The target was a bacterial ferrous iron transporter FeoA-like domain-containing protein, possibly a single domain of it. Its site comprised several strands, a protruding loop and the side of a helix, and was approached by a 74-residue minibinder mainly through two helices. All structures and affinity changes described here were predicted, with no experimental measurements behind them.

Target sequence: MKTLKDCQKSQKVRVVKLHAPKELKQRLISFGIMKDTILQVMEYAPAKSTIKIKIGKMSLALRAKEAEFIEVELI

Starting binder sequence: GISSEEFKKYLEDMLQDIREDIKAGEFKIAFAILEMFFEILEENGDNPNAKLAFKEYDEVRKELRREYKKAKAQ

Predicted starting complex, target first:
């Protein structure tokens, strides 16, 4: 299973599935992160502790503990 | 998109996480995430919550530099 934590800078990915518990899943959906959402990985903090992504025009940073629940595939 | 209140909460939560990294002595991580925070604020510069967050960003930036300097002096 490939997660958002396992990507590389500049890669574009499509969300396959959110494996997160209910509360985190709802929060991710409120950011526009759900099945078939296209994300671009912008950068990683050291040790991949935090991942900056772009969703359309909006940028967000996700904690590794959030990103590991987001299953993706390379486009 | 994300609502103004959800974006404000997101910014507040991110800064709190950075403060926790500072307390834990994770300075390289704190510096990197604070830089990401600044970039996100710039990219959302027209959002009123992003404009208000620049003041808090500056406070956390000063805290990080102060705590890092203290740790290096040990």
């Amino acid at each position: 299973m490939k997660t958002l934590k396992d990507c590389q800078k500049s890669q574009k990915v499509r969300v396959v599935k959110l494996h997160a518990p209910k509360e985190l899943k709802q929060r991710l959906i409120s950011f526009g992160i759900m099945k078939d959402t296209i994300l671009q990985v912008m950068e990683y903090a050291p040790a991949k502790s935090t991942i900056k992504i772009k969703i359309g025009k909006m940028s967000l940073a996700l904690r590794a503990k959030e990103a590991e629940f987001i299953e993706v595939e390379l486009i | 998109g994300i609502s103004s209140e959800e974006f404000k909460k997101y910014l507040e939560d991110m800064l709190q996480d950075i403060r926790e990294d500072i307390k834990a002595g994770e300075f390289k991580i704190a510096f990197a995430i604070l830089e990401m925070f600044f970039e996100i604020l710039e990219e959302n510069g027209d959002n009123p919550n992003a404009k208000l967050a620049f003041k808090e960003y500056d406070e956390v930036r000063k805290e990080l530099r102060r705590e890092y300097k203290k740790a290096k002096a040990q």

The first design carried M36D in the binder's second helix, where the methionine had lain against target Glu43, Tyr44, Ala45 and Lys52. Predicted affinity decreased sharply, and the mutation was discarded. The binder could no longer be placed reliably, perhaps because aspartate removed nonpolar surface and brought a negative charge near target Glu43.

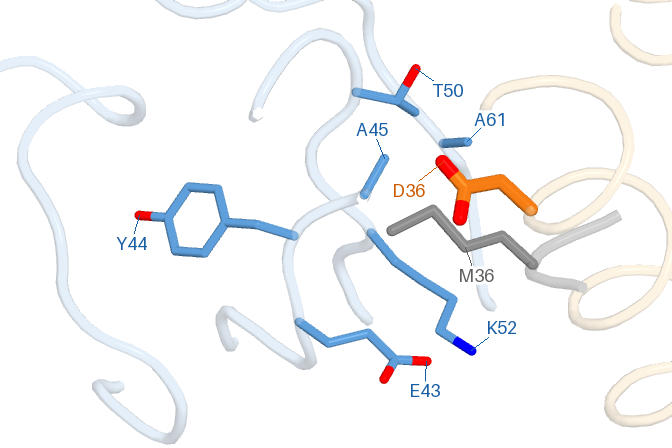
M36D beside target Glu43, Tyr44, Ala45 and Lys52, with the old side chain in gray, the new one in orange and target residues in blue. Here and below, any dashes link polar atoms that lie close in one sampled model; the discussion ignores those that don't recur across predictions.

In G1S/I29M/E43I, the original glycine had grazed target Ser30 and the isoleucine target Pro46 and Ser49, while the glutamate had formed a salt bridge with target Lys52 and a hydrogen bond with Ser59. A large decrease in predicted affinity followed, so the starting design stood. The binding mode became uncertain; loss of the glutamate's polar bonds was a plausible cause, though not an isolated one.

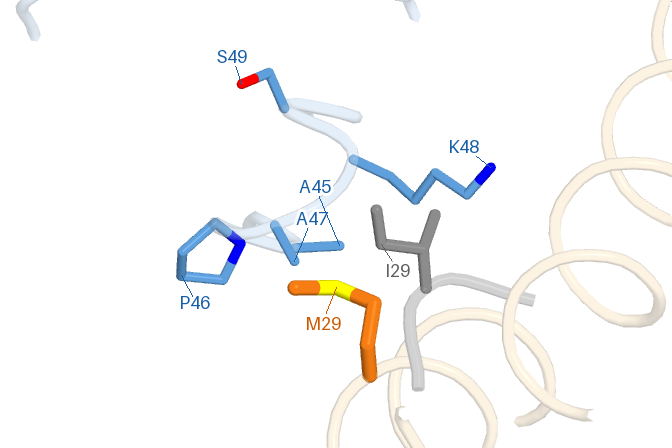
I29M with the target loop from Ala45 to Ser49.

D21F/F31R/M36W changed two binder residues that lacked stable target contacts, along with the methionine facing target Glu43 to Ala45 and Lys52. Predicted affinity increased, and this became the best design so far. Binder Trp36 kept the methionine's partners, added target Thr50 and Ile51, and hydrogen-bonded to target Glu43. Binder Phe21 only brushed target Ser49 and Thr50, and binder Arg31 made no lasting contact. The broad indole ring seemed the likeliest contributor, although the three effects could not be separated.

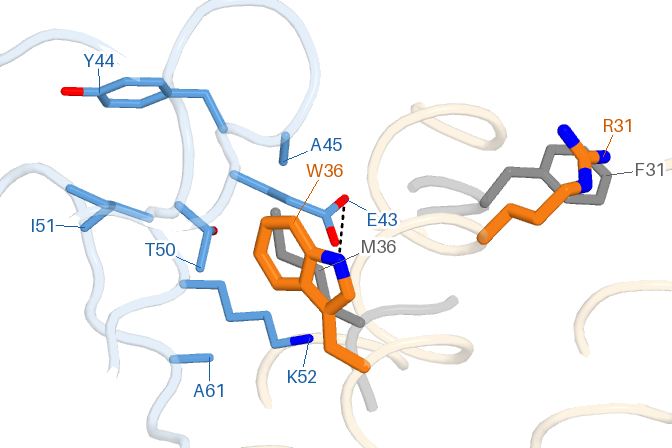
M36W and F31R, shown with target Glu43 to Ala45 and Thr50 to Lys52.

E6W/F21Y/I29H replaced a first-helix glutamate hydrogen-bonded to target Ser30, the new phenylalanine near target Ser49 and Thr50, and the isoleucine resting on target Pro46 and Ser49. The set was dropped after predicted affinity decreased. The tryptophan lay against target Arg27 and Ser30 without the hydrogen bond, the tyrosine remained peripheral, and the histidine bonded to the backbone of target Pro46. These new contacts may not have repaid those given up.

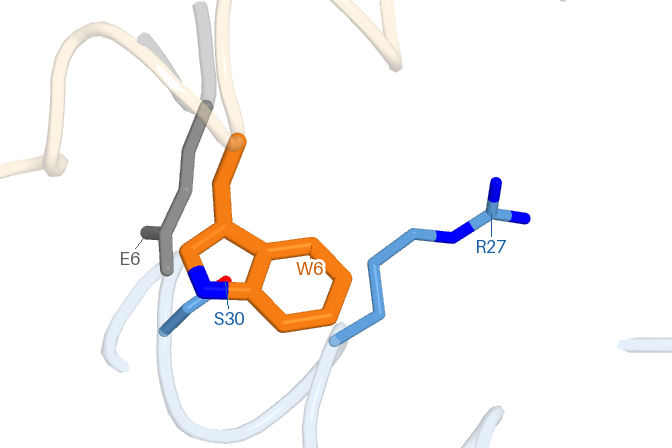
E6W with target Arg27 and Ser30.

Y10F/I33N/W36H altered both helices. Binder Tyr10 had touched target Phe31 and Leu60 and hydrogen-bonded to the Ala61 backbone, binder Ile33 had met target Thr50, and binder Trp36 had spanned the strands. Predicted affinity decreased greatly, and none of the mutations was kept. No dependable complex emerged, possibly because the tyrosine hydroxyl and much nonpolar surface disappeared together.

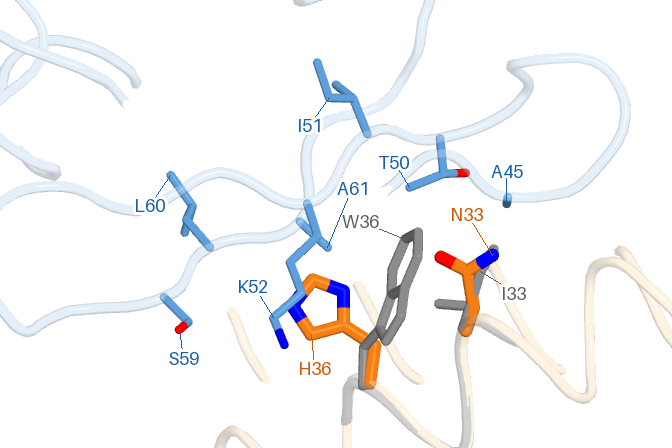
W36H and I33N, laid onto the earlier design's pose, with target Ala45, Thr50, Lys52 and Ala61.

A32F enlarged a second-helix alanine that had sat against target Ala45. The result was a decrease in predicted affinity, and alanine was retained. The ring reached both Ala45 and Pro46 of the target, so the contacts gave no clear explanation, although its bulk may have been awkward beside the loop.

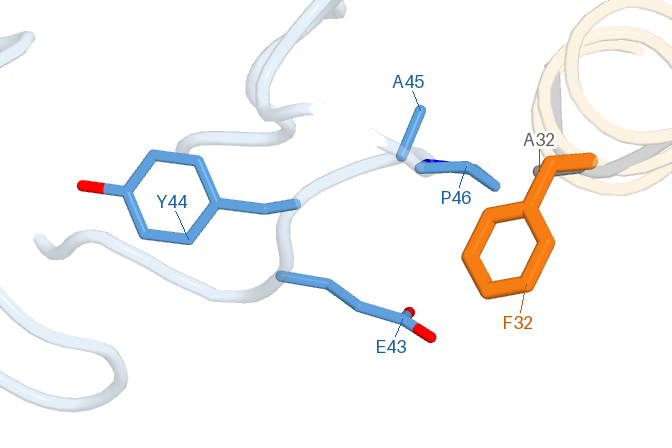
A32F with target Glu43 to Pro46.

I29D put a carboxylate in place of the isoleucine that had leaned on target Pro46 and Ser49. Predicted affinity increased, and the mutation joined the best design so far. Binder Asp29 contacted target Ala45 and Ala47, and hydrogen-bonded to the backbone of Ala47 and Ser49 and to the Ser49 side chain. A short acceptor probably suited this loop because it could engage exposed amide and hydroxyl groups, which isoleucine could not.

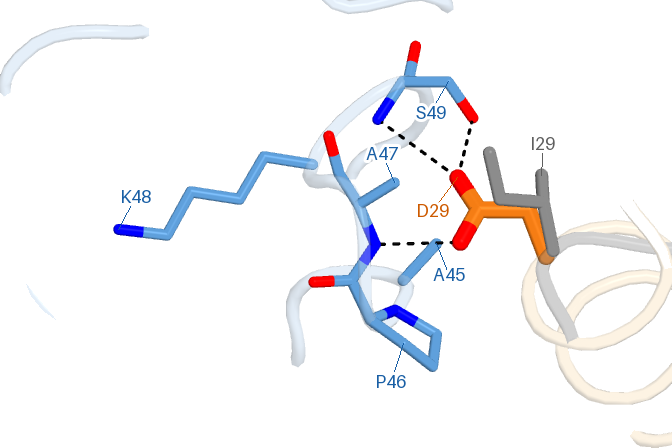
I29D with target Ala45 to Ser49.

W36I exchanged the ring covering target Glu43 to Ala45 and Thr50 to Lys52 for a branched aliphatic side chain. This brought a steep decrease in predicted affinity, and tryptophan stayed. Of those target residues, isoleucine reached only Glu43 and Lys52, suggesting that the position needed breadth and reach as well as hydrophobicity.

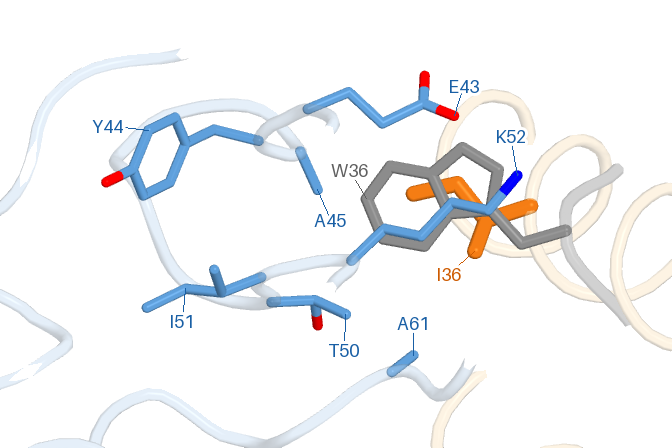
W36I with target Glu43 to Ala45 and Thr50 to Lys52.

E43L replaced the binder glutamate that by then hydrogen-bonded to both the backbone and side chain of target Ser59. Predicted affinity decreased, and the mutation was set aside. Leucine made only glancing contact with that serine, and its inability to form side-chain hydrogen bonds probably accounted for the loss.

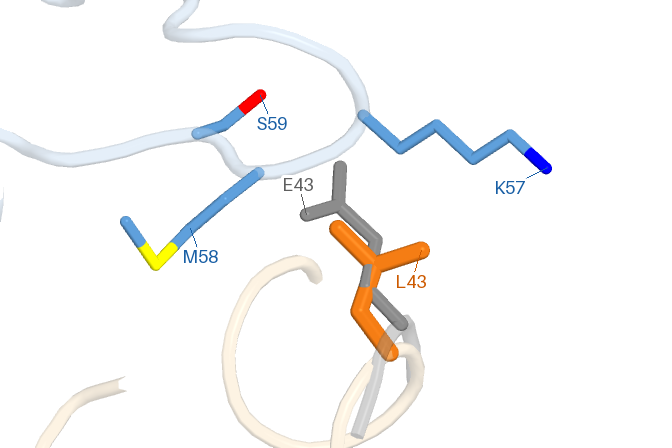
E43L with target Lys57, Met58 and Ser59.

F21Y/D29T/W36F altered the phenylalanine now lying against target Ser49, the aspartate bonded to the loop and the tryptophan over the strands. Predicted affinity was essentially unchanged, and the best design so far remained in place. The tyrosine and threonine only skimmed the loop, whereas binder Phe36 kept most of the tryptophan's partners, losing target Ile51 and gaining Ala61. Another aromatic ring thus appeared acceptable, although gains and losses among the mutations may have cancelled.

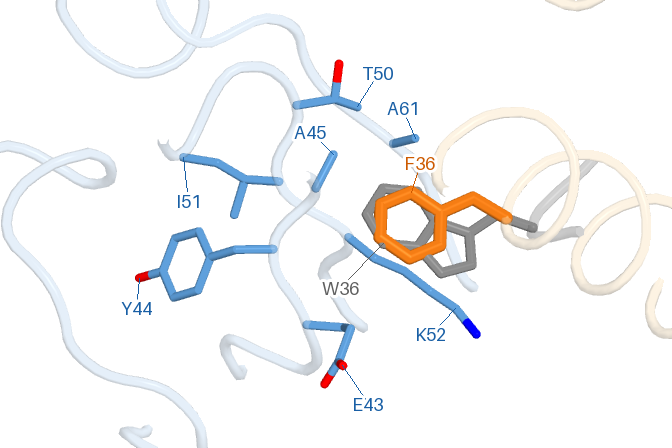
W36F with target Tyr44, Thr50, Ile51, Lys52 and Ala61.

I2M lay in the binder's N-terminal loop, where isoleucine had touched target Phe31. Predicted affinity increased markedly, and the mutation was carried forward. Methionine met the same residue, so the contacts did not explain the gain. Its flexible, sulfur-containing side chain may simply have fitted the aromatic ring more closely.

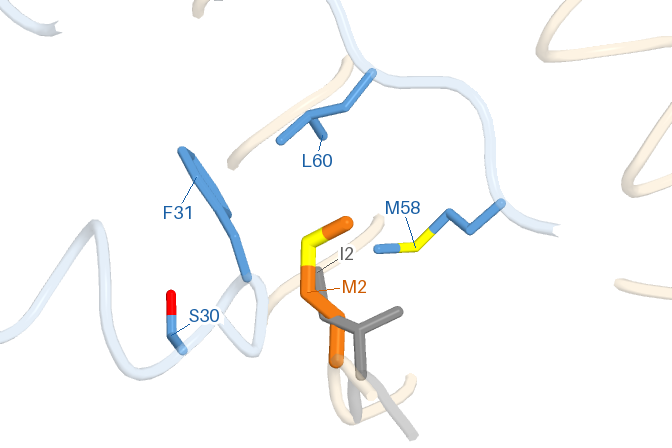
I2M with target Ser30, Phe31, Met58 and Leu60.

M14L changed a first-helix methionine in contact with target Ala61. Predicted affinity held about level, and the mutation was not adopted. Leucine preserved the contact, suggesting that either nonpolar side chain could cover this small residue.

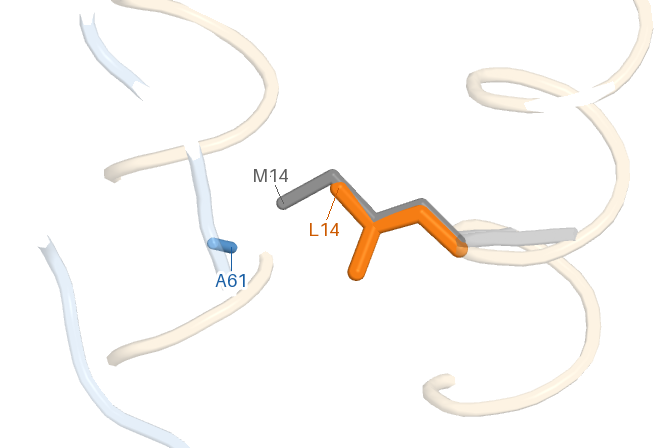
M14L with target Ala61.

Y10L/D17E/E43H replaced the tyrosine engaging target Phe31, Leu60 and Ala61, an aspartate paired with target Arg63, and the glutamate bonded to target Ser59. There was a large decrease in predicted affinity, and the design was abandoned. Its position on the target was too uncertain to assign contacts. Loss of the tyrosine and of the bonds to the serine could both have contributed.

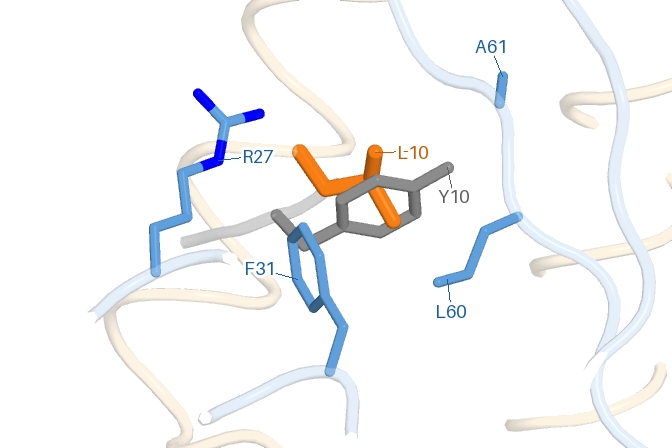
Y10L with target Arg27, Phe31, Leu60 and Ala61.

E39D shortened a second-helix glutamate that had formed a salt bridge with target Lys52. Predicted affinity decreased, so glutamate was kept. The bridge survived with aspartate, leaving the result unexplained by contacts alone, though the shorter side chain might have paired less comfortably or favored the helix less.

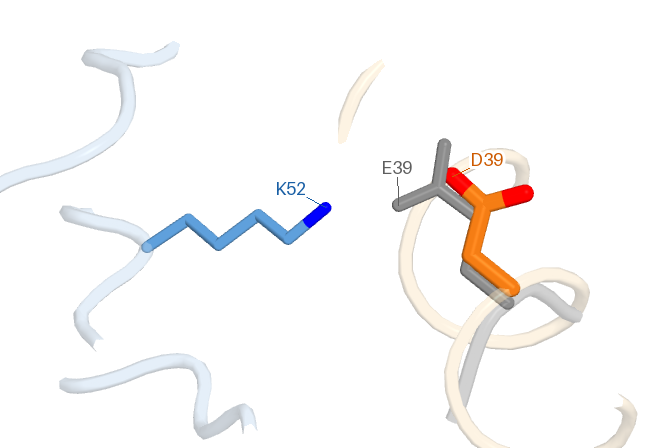
E39D with target Lys52.

A32T substituted the binder alanine that at this stage just grazed target Pro46. No appreciable change in predicted affinity resulted, and alanine remained. Threonine made fuller contact with the proline, but, as with phenylalanine earlier, extra contact here appeared to offer no benefit.

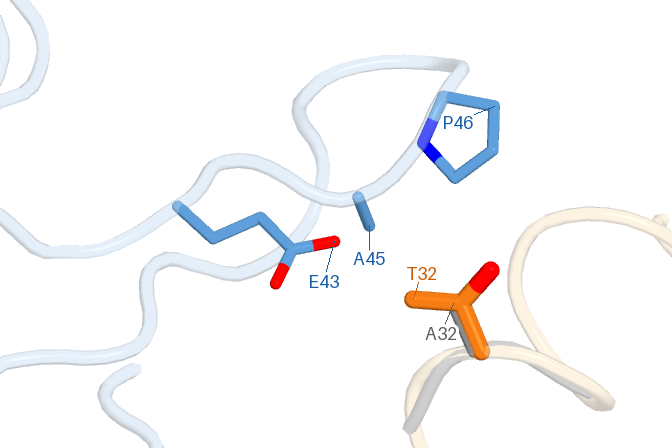
A32T with target Glu43, Ala45 and Pro46.

F21Y/D29N/E43K changed the phenylalanine against target Ser49, the aspartate bonded to target Ala47 and Ser49, and the glutamate bonded to target Ser59. Predicted affinity decreased strongly, and the mutations were rejected. The tyrosine scarcely reached target Ser49 and Thr50. Asparagine and lysine still hydrogen-bonded to the side chains of target Ser49 and Ser59, respectively, but neither kept the backbone bonds. Those losses, and perhaps a new positive charge near target Lys52, offered a likely joint explanation.

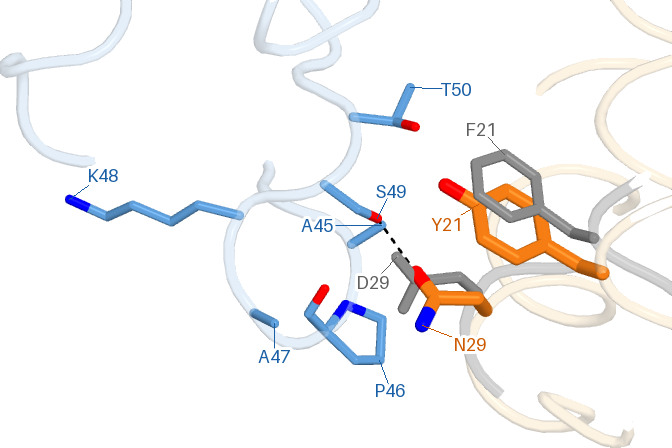
D29N and F21Y with target Ala45 to Thr50.

The best design overall carried I2M/D21F/I29D/F31R/M36W. Its interface was modelled with confidence, and its predicted affinity was far above that of the starting binder.

Final binder sequence: GMSSEEFKKYLEDMLQDIREFIKAGEFKDARAILEWFFEILEENGDNPNAKLAFKEYDEVRKELRREYKKAKAQ

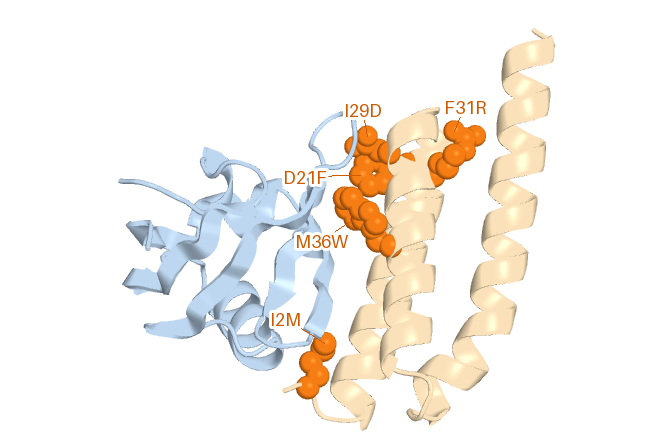
The final complex, with the target in pale blue, the binder in pale orange and side chains that differ from the start as orange spheres.

Taken together, the predictions favored a broad aromatic side chain at binder position 36, covering the target strands around Tyr44 and Thr50. They also favored aspartate at position 29, bonding to the target loop at Ala47 and Ser49, and methionine at position 2, against target Phe31. Glutamate was preferred at binder positions 39 and 43, facing target Lys52 and Ser59. The modelled interface further included binder Tyr10, with its bond to the target Ala61 backbone, salt bridges from binder Asp13 and Asp17 to target Arg27 and Arg63, and nonpolar contacts from binder Ile33 and Ile40, although none of these was varied alone. Leucine at binder position 14 and threonine at 32 were tolerated. The predictions disfavored aspartate or isoleucine at binder position 36, a bulky ring at 32, a shorter acid at 39 and a nonpolar side chain at 43.